Recognition of a bacterial GIY-YIG domain-containing protein by an antibody Fv

A lone phenylalanine stood out among the serines, threonines, leucines and glutamates of the site studied here. The site consisted mostly of loops, and the target was a bacterial GIY-YIG domain-containing protein. All structures and binding outcomes below were predicted computationally, and none was measured.

Target sequence: MKLLLSFSTKAGTFYIGQSNDGRFHPIYNDESLGSYAKHWQATEDLATNATFSVLHSTTGELLDTSRLGIPEDPSEWERIR

Starting Fv: VH: QVQLQESGPGLVKPSETLSLTCTVSGFSSSYPWWHWVRQAPGKGLEWLGVITSSGTTFYNTPFTSRLTISVDTSKNQFSLKLSSVTAADTAVYYCARQGKHYLDHWGQGTLVTVSS VL: EIVLTQSPDFQSVTPKEKVTITCRASQSVSRSLHWYQQKPDQSPKLLIKHASELVSGIPSRFSGSGSGTDFTLTINSLEAEDAATYYCQQAKLLPFTFGQGTKLEIK

Folding the sequences together gives this model.
């Protein structure tokens, strides 16, 4: 998994990574939240709370990622060199 | 399509360990979570625990000392071990998949009876 | 732990009638509330996800509504095959919890 984008929130940092098969993954706590053909589909689903469940690292709450300020537009994410 | 099938002994003696395996067939490219749920005869559904795609486990509070959930990715299987069983552990045991936020695929269930 | 309380526990109803089942959560689950149908000797089947979204392949006579703590499953024009036990389930917080179930009998 090669990490491409990051975005920090009050609940922690989200990443977009790309697996060897070319698919894109939204990532939280080293766990893939889904597999997408396009990276902007991954950022859109995070911003709209449409990924797989996101478990908060310490509280056990399943996060509503639509309330974390995550941008749908991948150009608003930080690029990882 | 994903299919789940529970297997294991249908009869377990009190104080012993109940052990079940869920075999997953059909292909999915997603990273699901795997759950165990049980149902005592004539009763409602009781959530036991989950193993996430990263191998993290969360157990329902009454079971934290007795329950182990594990995965064997080489065999497409995940398992349940419940130690020190009593008659109260008699139930139909279901394995279930969570793809997004909800349990979208269930096994057919297997009855486990705890009796002398 | 979030406790889900369903009402009624049991209801005997005539075919073609409207049935309403409620689920009340002990604290807000937002829209992370799902409904399952379990027919005798079968595993549960998902009917409604995210409080109100009908699952593909489920008849349109089923609908769900609500958010927060109060949720409703509605069956418009009940069919004989709808005889089953219905469960709500919250996915806001681990441990996941189910309501105690609502058993519907037809006729």
């Amino acid at each position: 998994m090669k990490l491409l984008l990051s975005f920090s929130t009050k609940a922690g940092t989200f990443y977009i990574g790309q697996s060897n098969d070319g698919r894109f993954h939204p990532i939280y706590n080293d766990e893939s939240l889904g597999s997408y053909a396009k990276h902007w589909q991954a950022t859109e689903d995070l911003a709209t709370n449409a990924t797989f469940s996101v478990l908060h690292s310490t509280t056990g709450e399943l996060l509503d990622t639509s309330r974390l300020g995550i941008p749908e537009d991948p150009s608003e994410w930080e690029r990882i060199r | 399509q994903v299919q789940l099938q529970e297997s294991g002994p249908g009869l377990v003696k009190p104080s012993e360990t109940l052990s079940l395996t869920c075999t997953v067939s059909g292909f999915s490219s997603s990273y699901p979570w795997w759950h165990w749920v049980r149902q005592a005869p004539g009763k409602g559904l009781e959530w036991l625990g989950v193993i996430t795609s990263s191998g993290t486990t969360f157990y329902n509070t009454p079971f934290t000392s007795r329950l182990t959930i594990s995965v064997d990715t080489s065999k497409n299987q995940f398992s349940l071990k419940l130690s020190s069983v009593t008659a109260a552990d008699t139930a139909v045991y279901y394995c279930a998949r969570q793809g997004k936020h909800y349990l979208d695929h269930w096994g057919q269930g297997t009855l486990v009876t705890v009796s002398s | 732990e979030i406790v889900l309380t369903q009402s009624p526990d049991f209801q005997s109803v005539t075919p073609k009638e409207k049935v309403t089942i409620t689920c009340r959560a002990s604290q807000s689950v937002s829209r992370s509330l799902h409904w399952y149908q379990q027919k005798p000797d079968q595993s549960p089947k998902l009917l409604i996800k995210h409080a109100s979204e009908l699952v593909s392949g489920i008849p349109s006579r089923f609908s769900g509504s609500g958010s927060g703590t109060d949720f409703t499953l509605t069956i418009n024009s009940l069919e004989a095959e709808d005889a089953a036990t219905y469960y709500c389930q919250q996915a806001k917080l681990l441990p996941f919890t189910f309501g105690q179930g609502t058993k519907l009998e037809i006729k």

Numbering runs sequentially along each chain rather than by an antibody scheme. Binder residues are marked VH or VL, and unmarked residues belong to the target. At the outset, the VH loops lay against target E31, F52 and S53, while CDR-L3 met L55 and the stretch from G60 to L62. Each step was made on the best design so far, called the reference, and compared with it.

Step 1. The swaps were G to T at position 99 of VH and L to I at position 94 of VL. The glycine, in CDR-H3, had grazed F52; the leucine, in CDR-L3, had rested on L55 and hydrogen-bonded to G60, backbone to backbone. The pair was predicted to disfavor complex formation and was dropped. No reliable pose emerged. Both new side chains branch close to the backbone and may have strained their loops, but neither could be singled out.

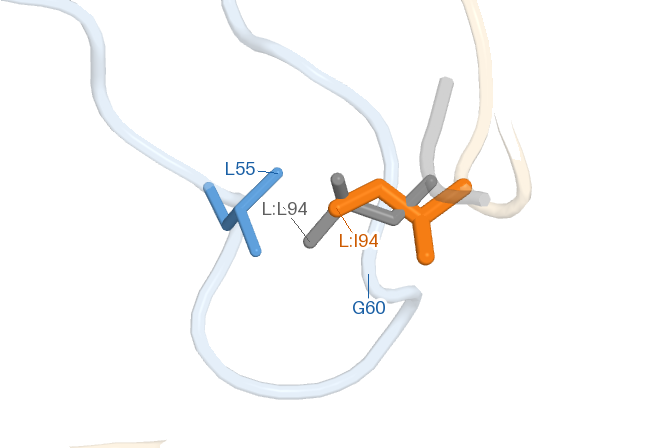
L to I at VL position 94, with the old side chain gray, the new one orange, and target L55 and G60 blue. These views use one predicted model apiece and draw its polar contacts as dashes; the description keeps to bonds found in a majority of the models.

Step 2. The swap was F to W at position 58 of VH, a CDR-H2 residue with no consistent target contact. It raised predicted affinity, and the variant became the reference. The tryptophan lay against target T58, T59 and G60, and VL L94 gained packing against G60. The larger ring probably bridged a gap that phenylalanine could not.

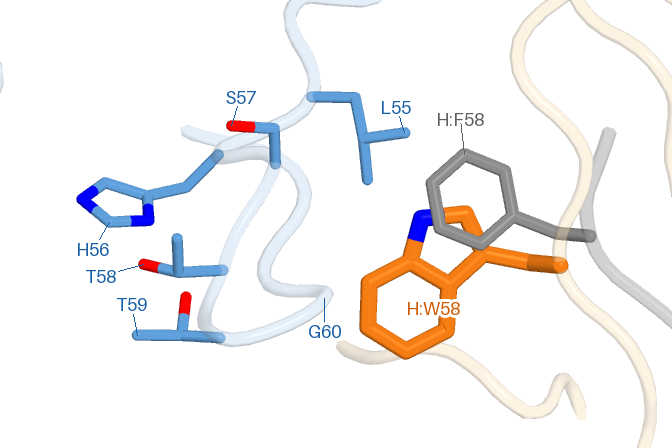
F to W at VH position 58, beside target L55 through G60.

Step 3. The swap was L to R at position 93 of VL, where leucine had leaned on G60 and E61. Introduced into the reference, it produced no net change in modelled binding and was not kept. Arginine touched the same residues without forming a salt bridge to E61, so its charge apparently added little.

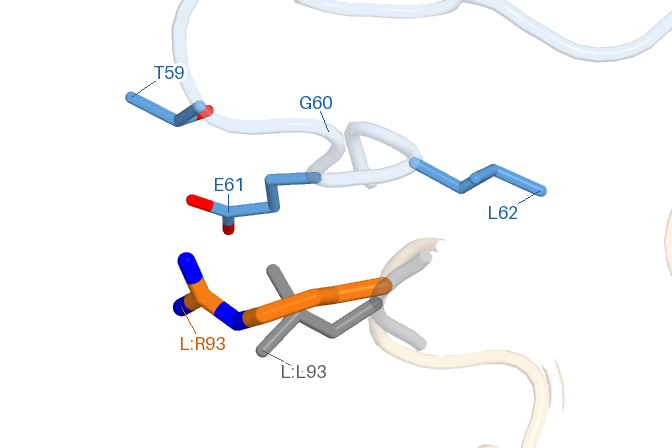
L to R at VL position 93, beside target T59 through L62.

Step 4. K to N at position 100 of VH accompanied K to Y at position 92 and F to W at position 96 of VL. VH K100 had touched F52 and hydrogen-bonded to S53 and the A50 backbone. VL K92 had made a salt bridge with E61 and a backbone hydrogen bond with L62, against which VL F96 rested. The set was predicted to disfavor complex formation strongly and was discarded. No dependable pose was available to distinguish lost charge interactions from crowding near L62.

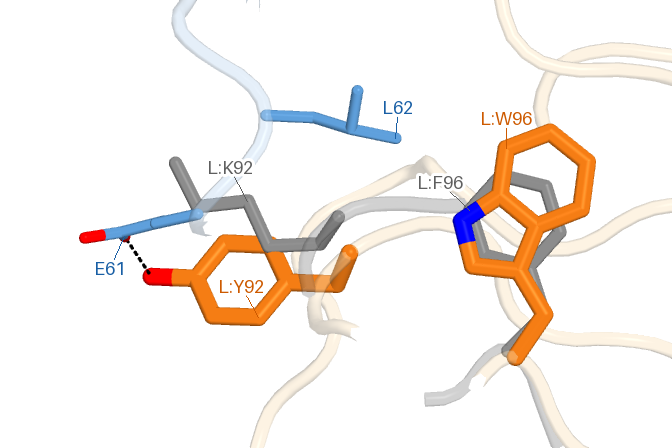
K to Y at VL position 92 and F to W at VL position 96, beside target E61 and L62.

Step 5. H to R at position 101 of VH accompanied A to V at position 51 and F to W at position 96 of VL. The histidine had hydrogen-bonded to the backbone of N49 and T51, the CDR-L2 alanine had lacked a regular partner, and the phenylalanine had touched L62. These swaps sharply lowered predicted affinity and were dropped. The complex could not be modelled with confidence. VL W96, shared with step 4, was a plausible cause but was never tested alone.

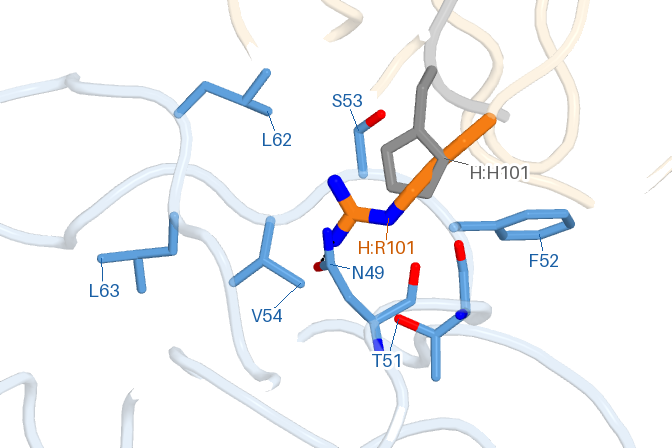
H to R at VH position 101, with target N49, T51, F52, S53 and L62.

Step 6. The swap was S to Y at position 54 of VH, a CDR-H2 serine that had touched and hydrogen-bonded to E31. It produced no net change in computed binding, and the reference stood. Tyrosine lay against E31 and S32 and bonded to the S32 backbone, but VH positions 53 and 54 both lost their hydrogen bonds to E31. Gains and losses may have cancelled.

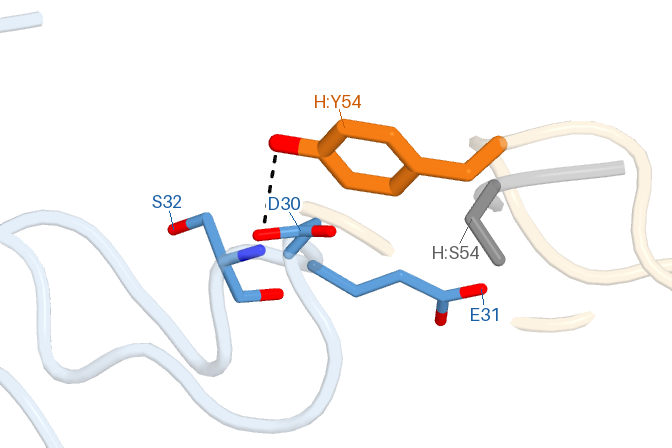
S to Y at VH position 54, beside target D30, E31 and S32.

Step 7. The swap was S to P at position 53 of VH, whose serine had also hydrogen-bonded to E31. By prediction, it left complex formation essentially unaffected, and it was not adopted at this step. Proline only brushed E31, suggesting that this hydrogen bond was dispensable.

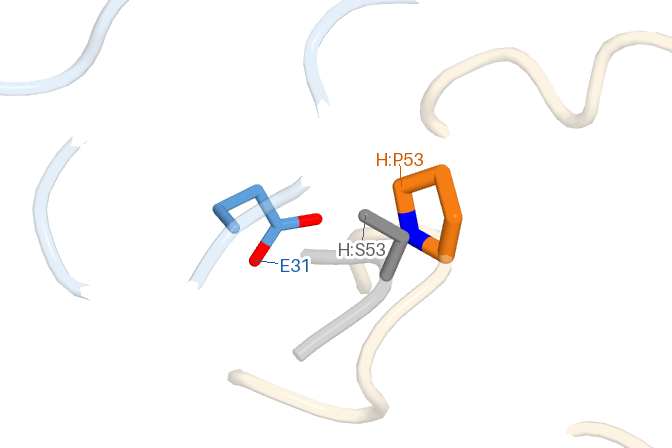
S to P at VH position 53, beside target E31.

Step 8. The swaps were W to N at position 58 of VH and L to R at position 94 of VL. The tryptophan had covered target T58 through G60; the leucine had nestled among L55, G60 and L62, its backbone bonded to G60. The pair greatly lowered predicted affinity and was rejected. No trustworthy pose resulted. Making both side chains polar probably dismantled a shared hydrophobic patch, although their separate effects remained unknown.

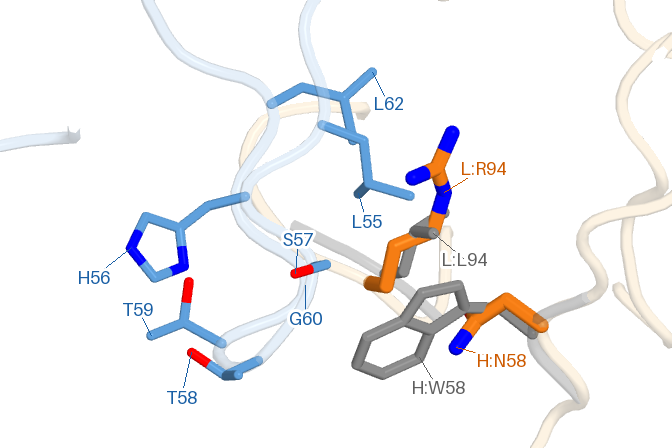
L to R at VL position 94 and W to N at VH position 58, laid onto the earlier pose, with target L55 through G60 and L62.

Step 9. The swap was H to S at position 101 of VH, where histidine had bonded to the N49 and T51 backbone. Introduced into the reference, it made no appreciable difference to predicted binding and was not retained. Serine merely skimmed target S53, and VH K100 lost its hydrogen bonds to A50 and S53. The histidine's network therefore seemed inessential.

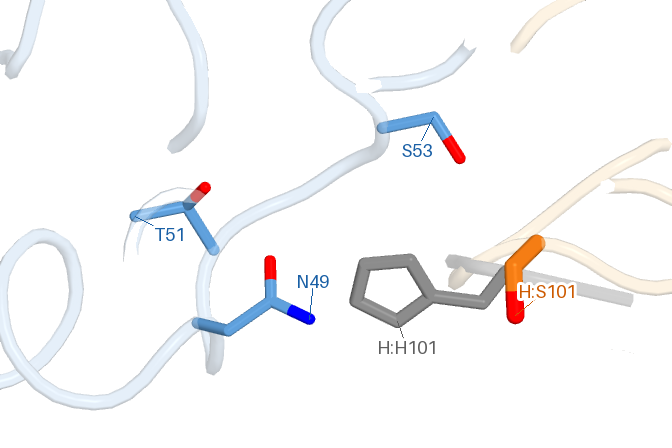
H to S at VH position 101, with target N49, T51 and S53.

Step 10. The swap was H to W at position 101 of VH, again replacing the partner of N49 and T51. It was predicted to disfavor complex formation and was dropped. Tryptophan lay instead against L62, L63 and D64. VH K100 exchanged its bond to A50 for bonds to N49, T51 and F52, while VL L93 and VL L94 lost their packing against G60. The bulky ring may have won its contacts by displacing CDR-L3.

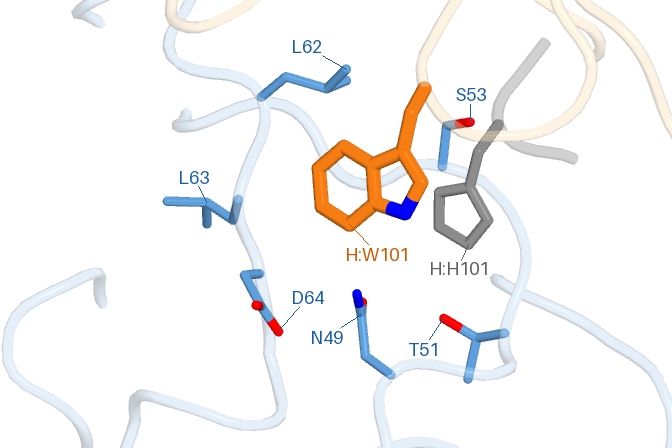
H to W at VH position 101, with target N49, T51, S53 and L62 through D64.

Step 11. VH received P to A at position 32, S to P at position 53 and H to N at position 101. The old residues had, respectively, grazed F52, bonded to E31, and bonded to the N49 and T51 backbone. Together the swaps raised predicted affinity, and all entered the reference. The new residues touched the target only lightly. VH W58 reached S57, and VH K100 traded contacts with A50 and F52 for hydrogen bonds to N49 and the T51 backbone. The benefit was perhaps a resettling of the loops. No single swap could be credited, and the proline alone had been neutral.

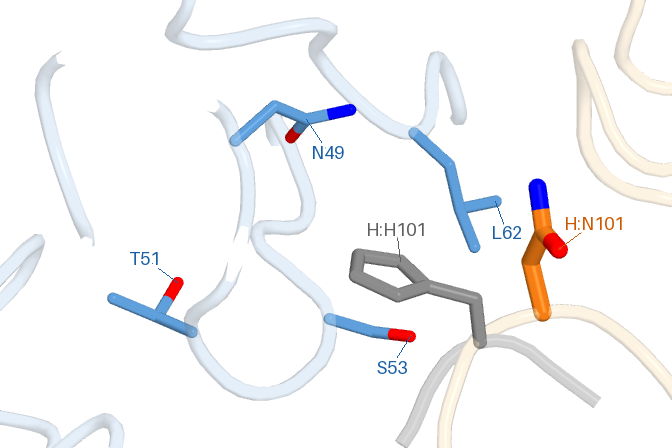
H to N at VH position 101, with target N49, T51, S53 and L62.

Step 12. VH received T to F at position 52, Q to W at position 98 and K to Y at position 100. The threonine had brushed E31, the glutamine had hydrogen-bonded to target S53, and the lysine to N49, T51 and S53. The set produced a loss in modelled binding and was abandoned. Phenylalanine met L55, tryptophan kept a bond to S53 and reached L62, and tyrosine covered target T51 and F52. The added aromatic packing possibly failed to repay the lysine's lost hydrogen bonds, though any of the rings could have caused crowding.

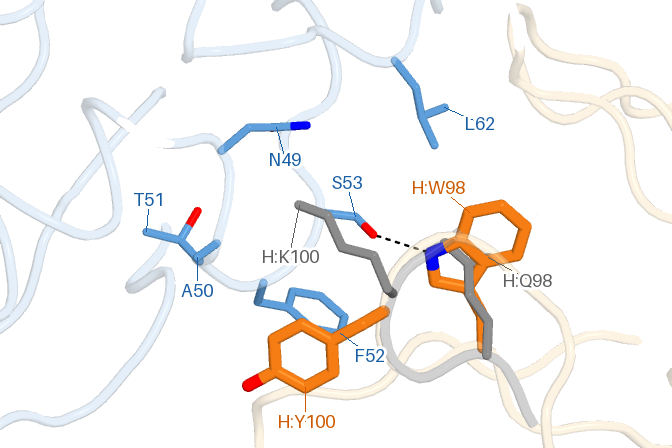
K to Y at VH position 100 and Q to W at VH position 98, with target N49 through S53 and L62.

Step 13. The swap was Q to M at position 98 of VH, the CDR-H3 glutamine bonded to target S53. It was predicted to favor complex formation and was carried forward. Methionine scarcely touched S53, but the VH G99 backbone now bonded to that serine. Hydrogen bonds also appeared from VH K100 to the F52 backbone and from the VH S54 backbone to E31. A flexible nonpolar side chain may have let the loop's main chain take over the polar role.

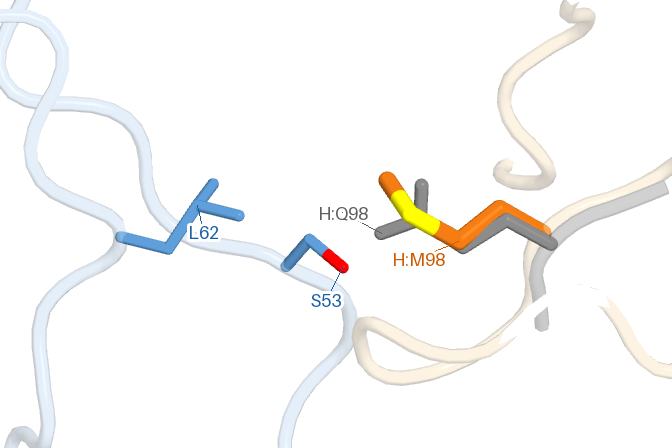
Q to M at VH position 98, with target S53 and L62.

Step 14. The swap L to R at position 93 of VL recurred in the newer reference, where leucine still touched G60 and E61. It kept predicted affinity about level, and leucine stayed. Arginine exchanged that packing for a hydrogen bond to the T59 backbone, apparently an even trade.

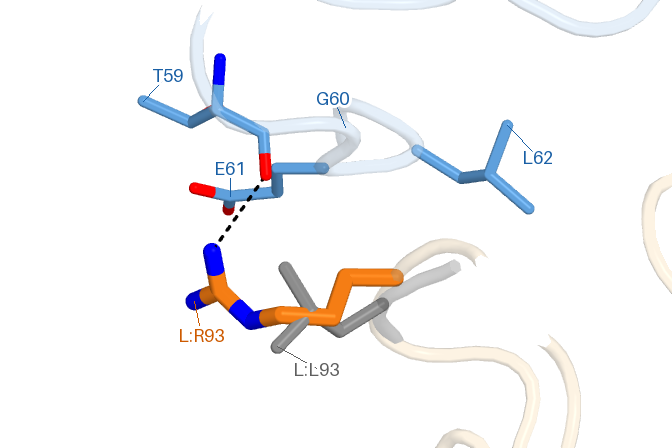
L to R at VL position 93, with target T59, G60, E61 and L62.

Step 15. The swaps were W to H at position 33 of VH and S to D at position 30 of VL. The CDR-H1 tryptophan had pressed on target S53, L55 and L62; the CDR-L1 serine had made no lasting contact. Introduced into the reference, the pair produced a gain in predicted binding, and both were kept. Histidine touched only S53, and aspartate found no stable partner. VH G99 gained a main-chain pairing with S53, while VH K100 gained packing on T51 but lost its bond to F52. The smaller ring may have let CDR-H3 settle closer, though a contribution from the aspartate could not be excluded.

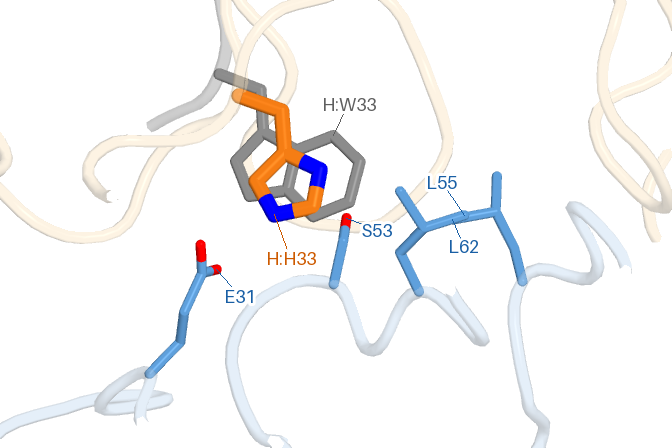
W to H at VH position 33, with target E31, S53, L55 and L62.

Step 16. The swap was T to Y at position 52 of VH, a CDR-H2 threonine that by now touched and hydrogen-bonded to E31. It was predicted to disfavor complex formation strongly and was rejected. Tyrosine reached L55 and S57 and bonded to the L55 backbone. VH positions 52 and 54 lost their hydrogen bonds to E31, although VH H33 gained one, and CDR-H1 contacts shifted around target F52 and S35. The ring probably pushed both loops out of register, consistent with the loss when phenylalanine occupied this position in step 12.

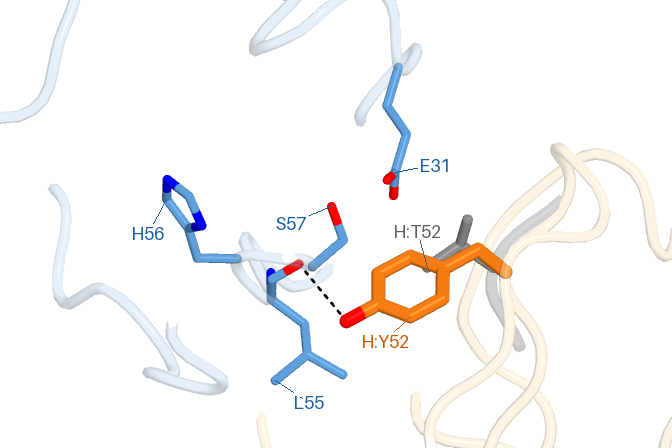
T to Y at VH position 52, with target E31, L55, H56 and S57.

The best design was the reference from step 15, predicted to bind far better than the start and modelled with a confident interface. It carried A32, H33, P53, W58, M98 and N101 in VH, and D30 in VL.

Final Fv: VH: QVQLQESGPGLVKPSETLSLTCTVSGFSSSYAHWHWVRQAPGKGLEWLGVITPSGTTWYNTPFTSRLTISVDTSKNQFSLKLSSVTAADTAVYYCARMGKNYLDHWGQGTLVTVSS VL: EIVLTQSPDFQSVTPKEKVTITCRASQSVDRSLHWYQQKPDQSPKLLIKHASELVSGIPSRFSGSGSGTDFTLTINSLEAEDAATYYCQQAKLLPFTFGQGTKLEIK

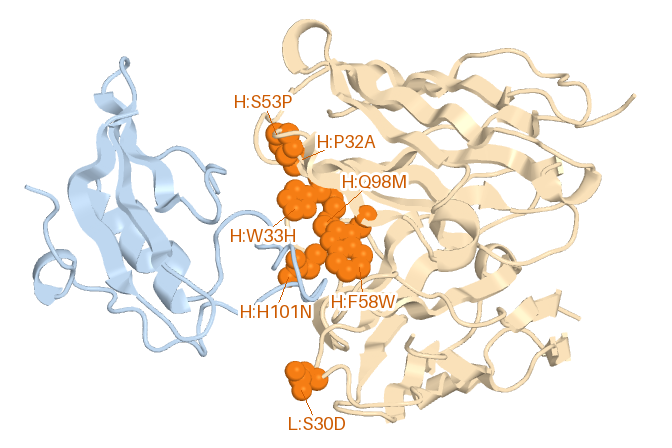
The whole final complex, with the target pale blue, the binder pale orange, and side chains differing from the start as orange spheres.

The predictions favored a binder that covered the target's L55 to L62 loop with nonpolar side chains. Tryptophan at VH position 58 and methionine at VH position 98, which finally rested on L62, each helped as a single swap. VL L94 and VL F96 completed this surface, and the CDR-L3 backbone paired with G60 and L62.

Around target F52 and S53, the favored arrangement was a close, largely polar fit. VH G99 supplied backbone hydrogen bonds, VH K100 reached N49, T51 and F52, and modest polar side chains occupied VH positions 33 and 101. VH Y31 covered S32 through S35 and F52, while target E31 was best served by a small hydroxyl-bearing residue at VH position 52.

VH positions 53 and 54 and VL position 93 tolerated the swaps tried. The predictions argued against large aromatics at VH positions 52 and 101. Less certainly, because the evidence came from combined swaps, they also argued against replacing VH G99, VH K100, VL K92 or VL L94, enlarging VL F96, or making the hydrophobic patch polar.